Replacements in an antibody Fv modelled against a Lacal_2735 family protein

The target is a Lacal_2735 family protein from Nonlabens dokdonensis, with the sequence: MLTMQKNPDTFHTDLTQLERLEKRYCSLMKQSFEAALKDRDYSDALNDKALEIKEDIDLIRSKICSD

The starting Fv, numbered sequentially along each chain, is: VH: EVQLQQSGPELVKPGASVKISCKASGYNINDHAMNWVKQSHGKNLEWIGLIIPDADATRYNQKFKGKATLTVDKSSRTAYMELLSLTSEDSAVYYCARSDIDESFFDVWGAGTTVTVSS VL: DIQMTQTTSSLSASLGDRVTISCRASQDISNRLHWYQQKPDGTVNLLIFYASKLHSGVPSRFSGSGSGTDYSLTISNLEQEDIATYFCQQDYSPPRTFGGGTKLEIK

Co-folded model of the target and the binder:
Amino acid sequence: MLTMQKNPDTFHTDLTQLERLEKRYCSLMKQSFEAALKDRDYSDALNDKALEIKEDIDLIRSKICSD
Amino acid sequence: EVQLQQSGPELVKPGASVKISCKASGYNINDHAMNWVKQSHGKNLEWIGLIIPDADATRYNQKFKGKATLTVDKSSRTAYMELLSLTSEDSAVYYCARSDIDESFFDVWGAGTTVTVSS
Amino acid sequence: DIQMTQTTSSLSASLGDRVTISCRASQDISNRLHWYQQKPDGTVNLLIFYASKLHSGVPSRFSGSGSGTDYSLTISNLEQEDIATYFCQQDYSPPRTFGGGTKLEIK
Repeated sequence: MLTMQKNPDTFHTDLTQLERLEKRYCSLMKQSFEAALKDRDYSDALNDKALEIKEDIDLIRSKICSD
Repeated sequence: EVQLQQSGPELVKPGASVKISCKASGYNINDHAMNWVKQSHGKNLEWIGLIIPDADATRYNQKFKGKATLTVDKSSRTAYMELLSLTSEDSAVYYCARSDIDESFFDVWGAGTTVTVSS
Repeated sequence: DIQMTQTTSSLSASLGDRVTISCRASQDISNRLHWYQQKPDGTVNLLIFYASKLHSGVPSRFSGSGSGTDYSLTISNLEQEDIATYFCQQDYSPPRTFGGGTKLEIK
């Protein structure tokens, strides 16, 4: 029966983390796309990691938007 | 402060292997790539390849496939390069150098590791 | 592979001089050209990235210019600490390749 309330410090931390993850996601996707035709295994490894980061991004966005 | 700390000089025999290290500090290694560069005769620079710790992904210059193996230990924040089947042509100074994942200008360099293959 | 050519292998200049170091690519590299300084002790520093952007902490007497295949590094008001070898590098197409270097000495 505890009420989970947004702490202003937690909200700022979540936004900062979201921004960093989105930048990593973009960097991995750009490099994956660049390498797709010349180095497929390298490209696939970057894409797989980017998809993993996408899940973390979605989780943080869901947390921020609930309540 | 961002630093790359390389292991000390190596004197090795022909046919042997050597593994040199590059310890990163002052930044999150998952946000960057680690590159390796060979300098022959104090002049010629050649890009060997890179590793992206976040994705555990490697990319090699074709010239060094089969010669160099790049790995990273994330817990110790240390990148490694192993050189196989050494010859006198492998005698060089080897640098580790940091870049962004999607850009390859090298903004931080290690001090270099001299590898000498005895004749 | 993209060849990077620095035709001048060594230069001699006086303190206070303006020096220009050239780098030519074997094809258009769309300003994906970077400059490094290697001090005599082996220390390597990034000077310029994307042809003309000054890296943080680099003195403003260093500047870069050029486009397409032809690029230059300019050092104005040469100082003793500028004794070094200067390398260009492209990242337009893998593998990343370097020029042969230009050694700068102060006479």

All structures and binding outcomes here are computed predictions, not assay results.

With VH L50Y and D102L in place, predicted binding falls sharply. In the starting design, VH Leu50 (CDR-H2) packs against target Tyr42, and VH Asp102 (CDR-H3) against target Ser27 and Lys30. The variant has no reliable pose. Tyrosine may crowd the first site, or leucine may suit the polar second site poorly.

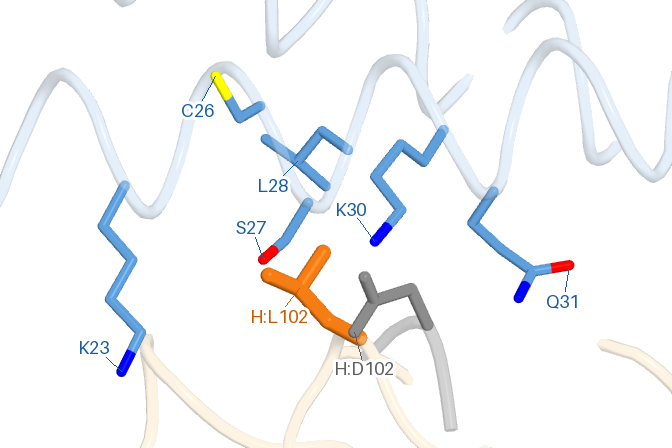
VH D102L on the earlier pose near target Ser27 and Lys30, with the old side chain gray, the new one orange and target residues blue. The close-ups each come from a single predicted structure, whose polar contacts are dashed; the text goes by what most predictions agree on, which may be fewer bonds.

Should the binder carry VH A55L and D102E, its predicted affinity drops far below that of the starting design. VH Ala55 lies against target Leu46 and Lys49, where a larger side chain may not fit. Glutamate keeps the charge at VH 102 but lengthens its reach. No dependable pose shows which matters.

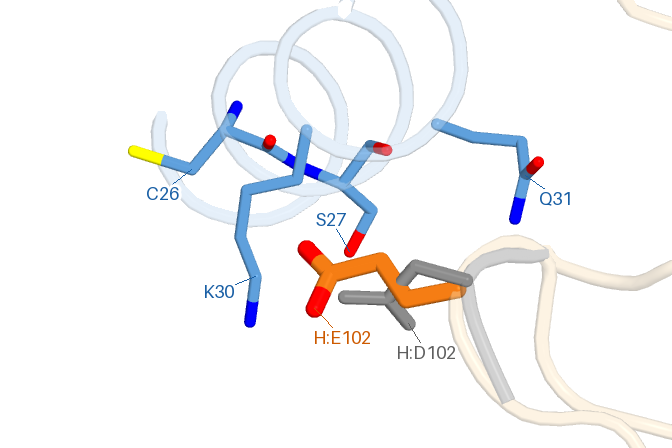
VH D102E on the earlier pose, beside target Ser27 and Lys30.

If VH L50N and D54N go ahead, the running best is predicted to remain much the better binder. Asparagine puts a polar amide where VH Leu50 meets the ring of target Tyr42, and it removes the charge that lets VH Asp54 form salt bridges with target Arg24 and Lys49. Either could be costly, but the variant's placement is uncertain.

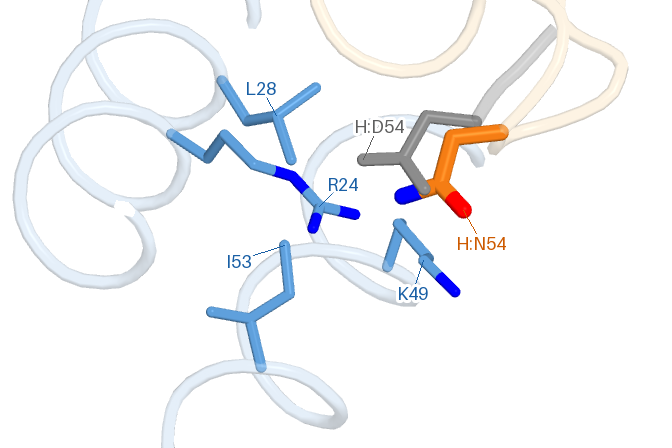
VH D54N on the earlier pose, near target Arg24 and Lys49.

In the VH I52L and D54S variant, predicted recognition of the target is poorer. VH Ile52 rests on target Tyr42 and Leu46, and leucine offers the same bulk with different branching. Serine plausibly gives up the salt bridges at VH 54 while adding little packing, although the new contacts are unresolved.

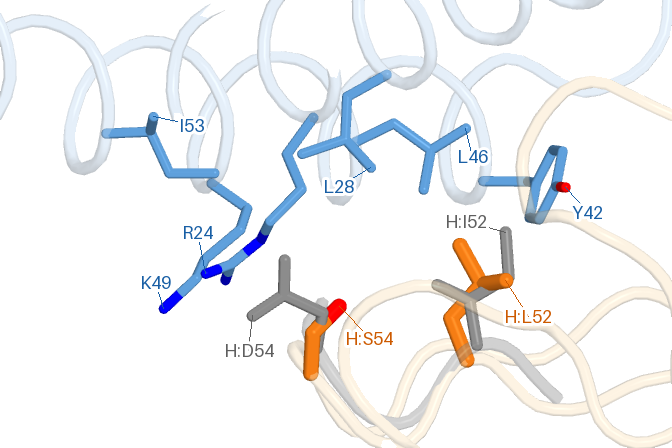
VH I52L and D54S on the earlier pose, with target Arg24, Tyr42, Leu46 and Lys49.

With VH D54G and I101T in place, modelled binding falls steeply. Glycine removes the side chain at VH 54, and threonine is smaller and more polar than VH Ile101, which packs against target Ser27 and Leu28. Both probably reduce contact with the target's helices, and no clear pose emerges.

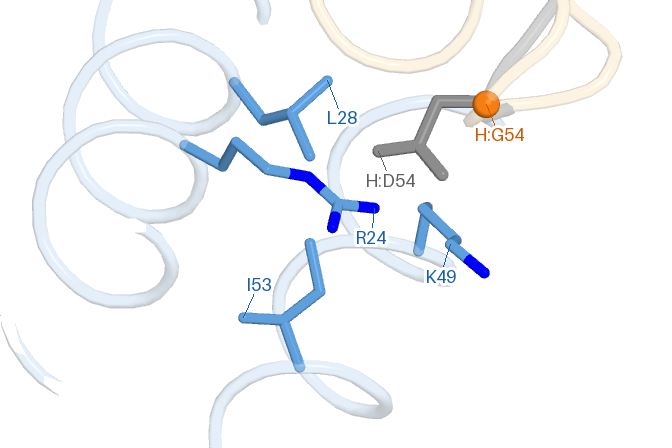
VH D54G on the earlier pose, near target Arg24, Leu28 and Lys49.

Should the binder carry VH D54Y and A55P, its affinity is expected to fall markedly. A large ring replaces the aspartate beside target Arg24 and Lys49, while proline restricts the CDR-H2 backbone next to target Leu46. Crowding or loop distortion is possible, but the pose is too uncertain to tell.

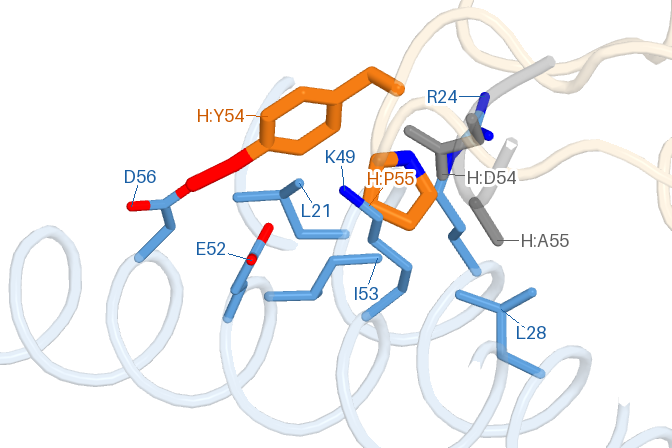
VH D54Y and A55P, with target Arg24, Leu28, Lys49 and Ile53.

If VH R59Y and I101N go ahead, the running best keeps a wide lead in predicted binding. VH Arg59 forms a salt bridge with target Asp39, hydrogen-bonds to Gln31 and lies against Tyr42. Tyrosine cannot supply that charge, and asparagine makes VH 101 polar beside target Leu28. The variant cannot be placed reliably.

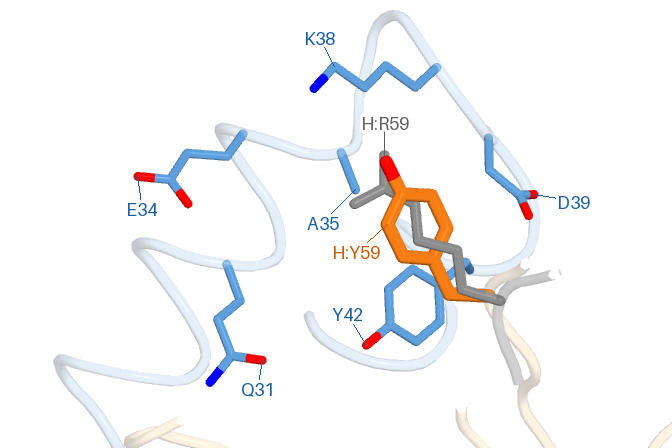
VH R59Y, with target Gln31, Asp39 and Tyr42.

In the VH I52L and D102E variant, computed recognition is weaker, again without a settled pose. Both replacements preserve chemistry while altering shape, which suggests a shape-sensitive fit either at target Tyr42 and Leu46 or at Ser27 and Lys30.

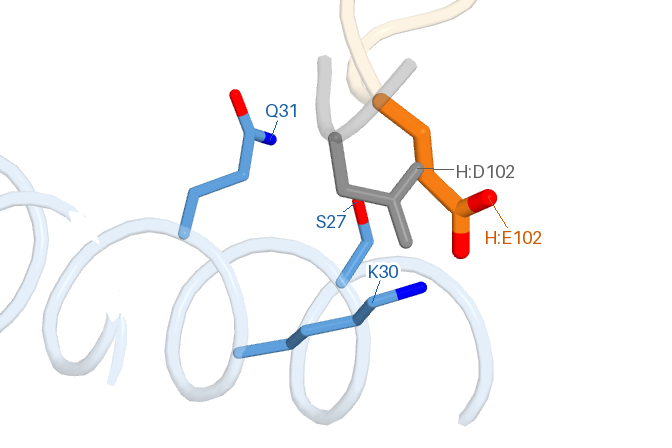
VH D102E, beside target Ser27, Lys30 and Gln31.

With VH N28D and T58I in place, predicted binding rises, and this variant becomes the running best. VH 28, in CDR-H1, makes no steady target contact before or after, and VH 58 only grazes target Tyr42 in either form. The pose shifts, so that VH Ile101 gains packing against target Arg24 and VH Ile52 loses it against Leu46. The replaced residues' own contacts do not explain the gain.

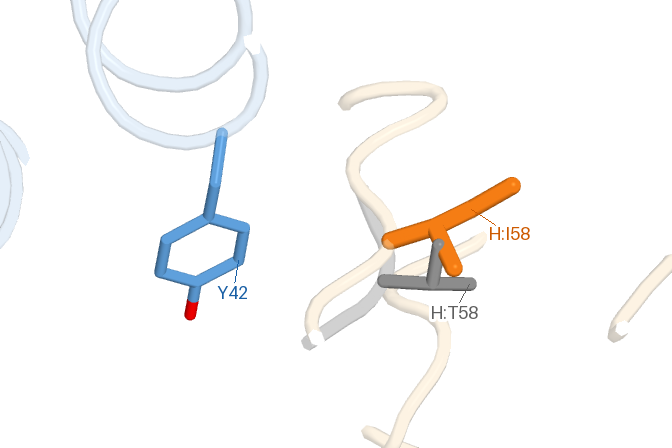
VH T58I, near target Tyr42.

Should the binder carry VH D56M and I58L, its modelled affinity falls far below the new running best. VH Asp56 only brushes target Ala45, as VH Ile58 does Tyr42, and the variant has no trustworthy pose. Such light contacts do not account for the loss, so an effect on CDR-H2 conformation is possible.

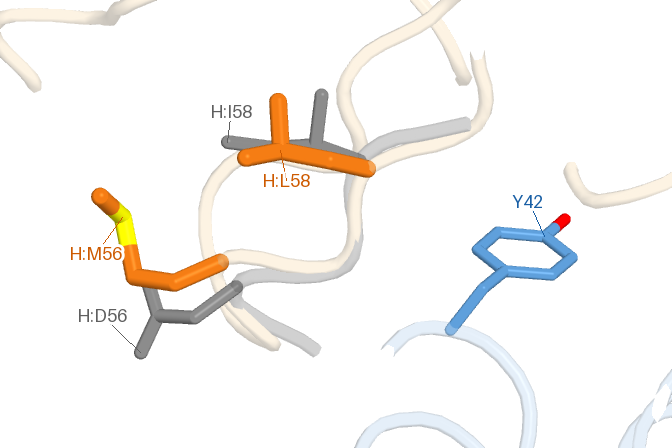
VH D56M and I58L on the earlier pose, near target Tyr42.

If VH D54L and I101L go ahead, the running best is outperformed in predicted binding, and both replacements are carried forward. VH Asp54, by now salt-bridged only to target Lys49, gives way to a leucine that packs against Arg24, Leu28, Lys49 and Ile53. Arginine and lysine have long hydrocarbon stems, so these residues probably form a nonpolar pocket that leucine fills better than the smaller or bulkier alternatives tried. VH Leu101 keeps contact with target Arg24 and adds Ser27, but loses Leu28 and a backbone hydrogen bond to Gln31. Elsewhere, VH Asp28 gains a salt bridge with target Arg24, and VH Asp102 packs against Ser27. The gain belongs to the pair together.

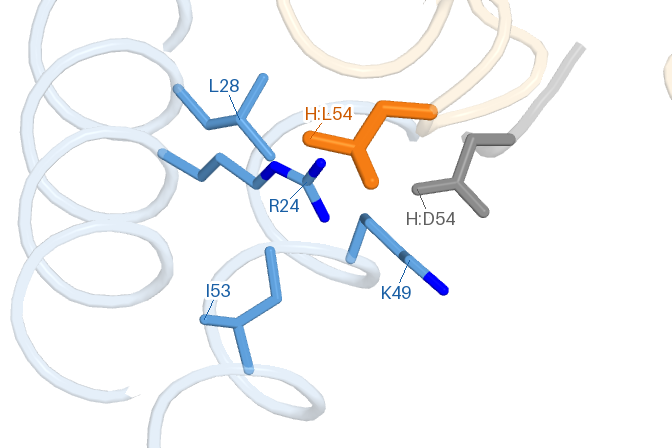
VH D54L, among target Arg24, Leu28, Lys49 and Ile53.

In the VL S93D and R96K variant, predicted recognition is better, making it the running best. In CDR-L3, VL Ser93 scarcely reaches target Lys38, whereas aspartate forms a salt bridge with it. VL 96 has no steady target contact in either form. VH Asp102 exchanges packing for a hydrogen bond with target Ser27, and VH Glu103 gains packing against Gln31 and a hydrogen bond to Tyr42. The new charge pair is a likely contributor, though an indirect effect of VL Lys96 cannot be excluded.

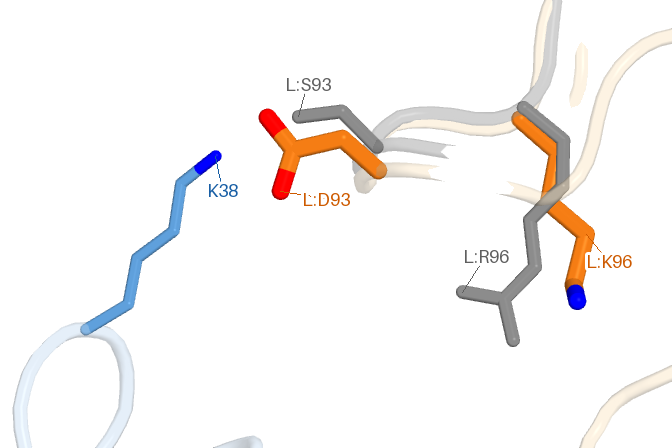
VL S93D and R96K, with target Lys38.

With VH L54I and VL D93K in place, computed binding falls heavily, and no reliable pose remains. Isoleucine branches closer to the backbone than leucine and may fit less well between target Leu28 and Ile53. Lysine at VL 93 reverses the charge facing target Lys38, probably turning attraction into repulsion.

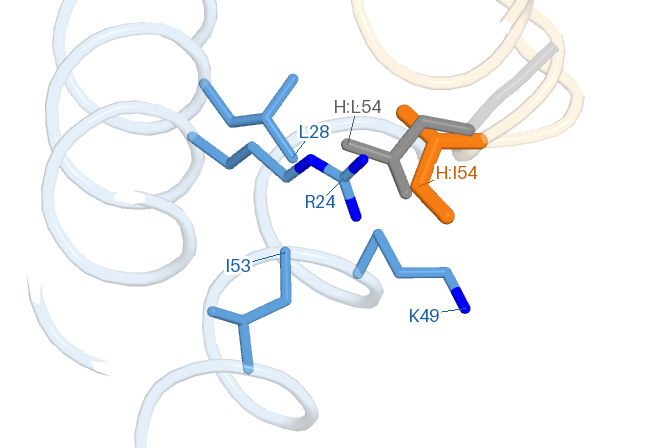
VH L54I on the earlier pose, among target Arg24, Leu28, Lys49 and Ile53.

Should the binder carry VH I52R and VL D93S, its predicted affinity drops sharply. A long, charged side chain replaces the isoleucine on target Tyr42, and serine cannot keep the salt bridge with target Lys38. Earlier designs with VL Ser93 have defined poses while this one does not, which points tentatively to the arginine.

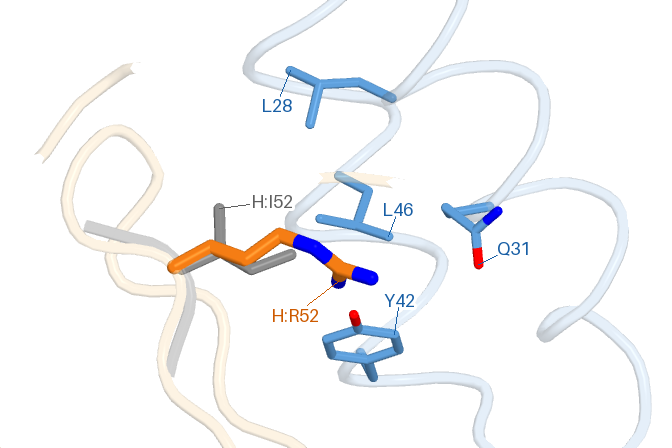
VH I52R on the earlier pose, near target Gln31, Tyr42 and Leu46.

If VH D28N and E103K go ahead, the running best is expected to bind far better than the variant, which adopts a different pose. VH 28 loses its salt bridge with target Arg24. Where VH Glu103 packs against target Gln31 and Tyr42 and hydrogen-bonds to the latter, lysine only skims Asp39. Both replacements make the binder more positive, which probably suits this basic surface poorly.

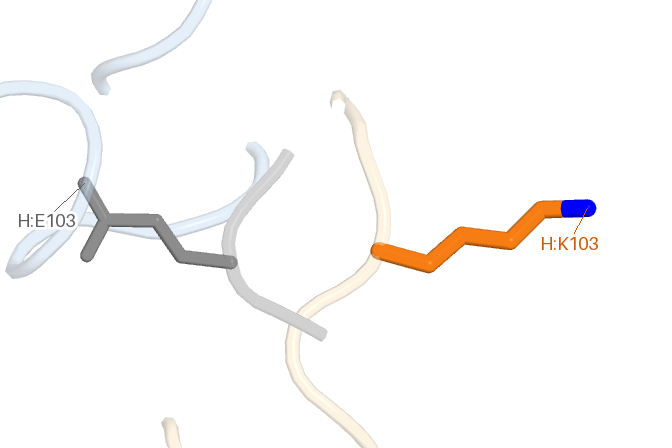
VH E103K, with the old binder laid onto the new pose and no target residue close enough to draw.

In the VH L54Q and L101E variant, modelled recognition is much poorer. VH Gln54 trades the leucine's pocket packing for a backbone hydrogen bond to target Lys49. VH Glu101 likewise trades packing on target Arg24 and Ser27 for a backbone hydrogen bond to Gln31. VH Asp28 also loses its salt bridge, and VH Ala55 and Ala57 lose contact with target Leu46. The hydrogen bonds apparently do not compensate for the lost packing.

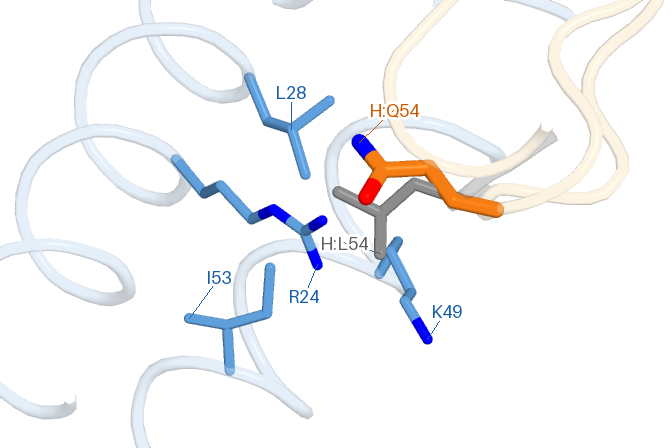
VH L54Q, with target Arg24, Leu28, Lys49 and Ile53.

With VH D28Y and D102T in place, predicted binding falls. VH Tyr28 makes only glancing contact with target Arg20 and Arg24, in place of the salt bridge. VH Thr102 packs against target Ser27 but lacks the aspartate's hydrogen bond to it and the backbone hydrogen bond to Gln31. Losing these polar interactions is the likely cost.

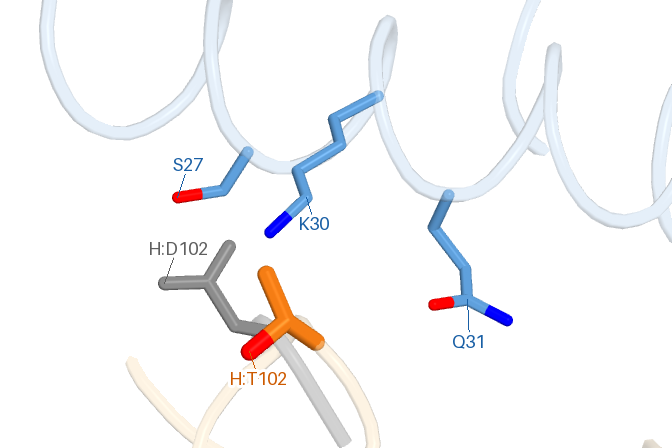
VH D102T, beside target Ser27, Lys30 and Gln31.

The best design overall carries VH N28D, D54L, T58I and I101L with VL S93D and R96K. It has a well-defined modelled interface and is predicted to bind far better than the starting design. Its sequence is: VH: EVQLQQSGPELVKPGASVKISCKASGYDINDHAMNWVKQSHGKNLEWIGLIIPLADAIRYNQKFKGKATLTVDKSSRTAYMELLSLTSEDSAVYYCARSDLDESFFDVWGAGTTVTVSS VL: DIQMTQTTSSLSASLGDRVTISCRASQDISNRLHWYQQKPDGTVNLLIFYASKLHSGVPSRFSGSGSGTDYSLTISNLEQEDIATYFCQQDYDPPKTFGGGTKLEIK

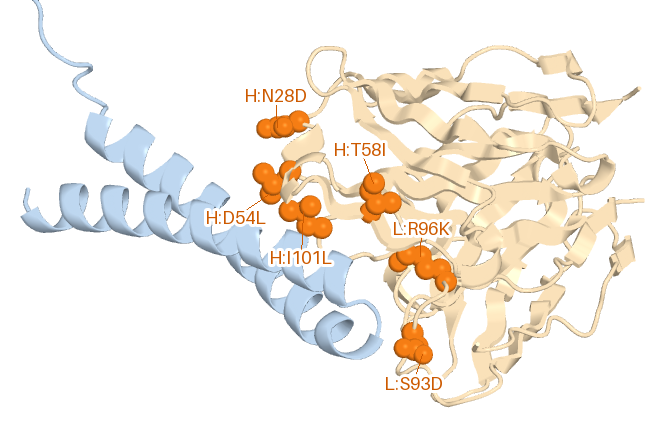
The final complex, with the target pale blue, the binder pale orange and side chains that differ from the start as orange spheres.

For this target, the predictions favor nonpolar packing flanked by acidic side chains, although paired replacements leave each position's share an inference. Leucine at VH 54 fills the pocket of target Arg24, Leu28, Lys49 and Ile53, and leucine at VH 101 covers Arg24 and Ser27. VH Leu50 and Ile52 pack against target Tyr42, while the small VH Ala55 and Ala57 meet Leu46. Aspartates at VH 28 and 31 pair with target Arg24, VL Asp93 with Lys38, and VH Arg59 with Asp39. VH Asp102 and Glu103 supply hydrogen bonds to target Ser27, Gln31 and Tyr42.

The predictions disfavor variants with polar residues at VH 54 or 101, larger or charged residues at VH 50, 52 or 55, or lysine at VH 103 or VL 93. Even conservative replacements at VH 52, 54 and 102 appear only in variants predicted to bind less well. VL Arg32 remains close to the like-charged target Lys30, and replacing it is untested.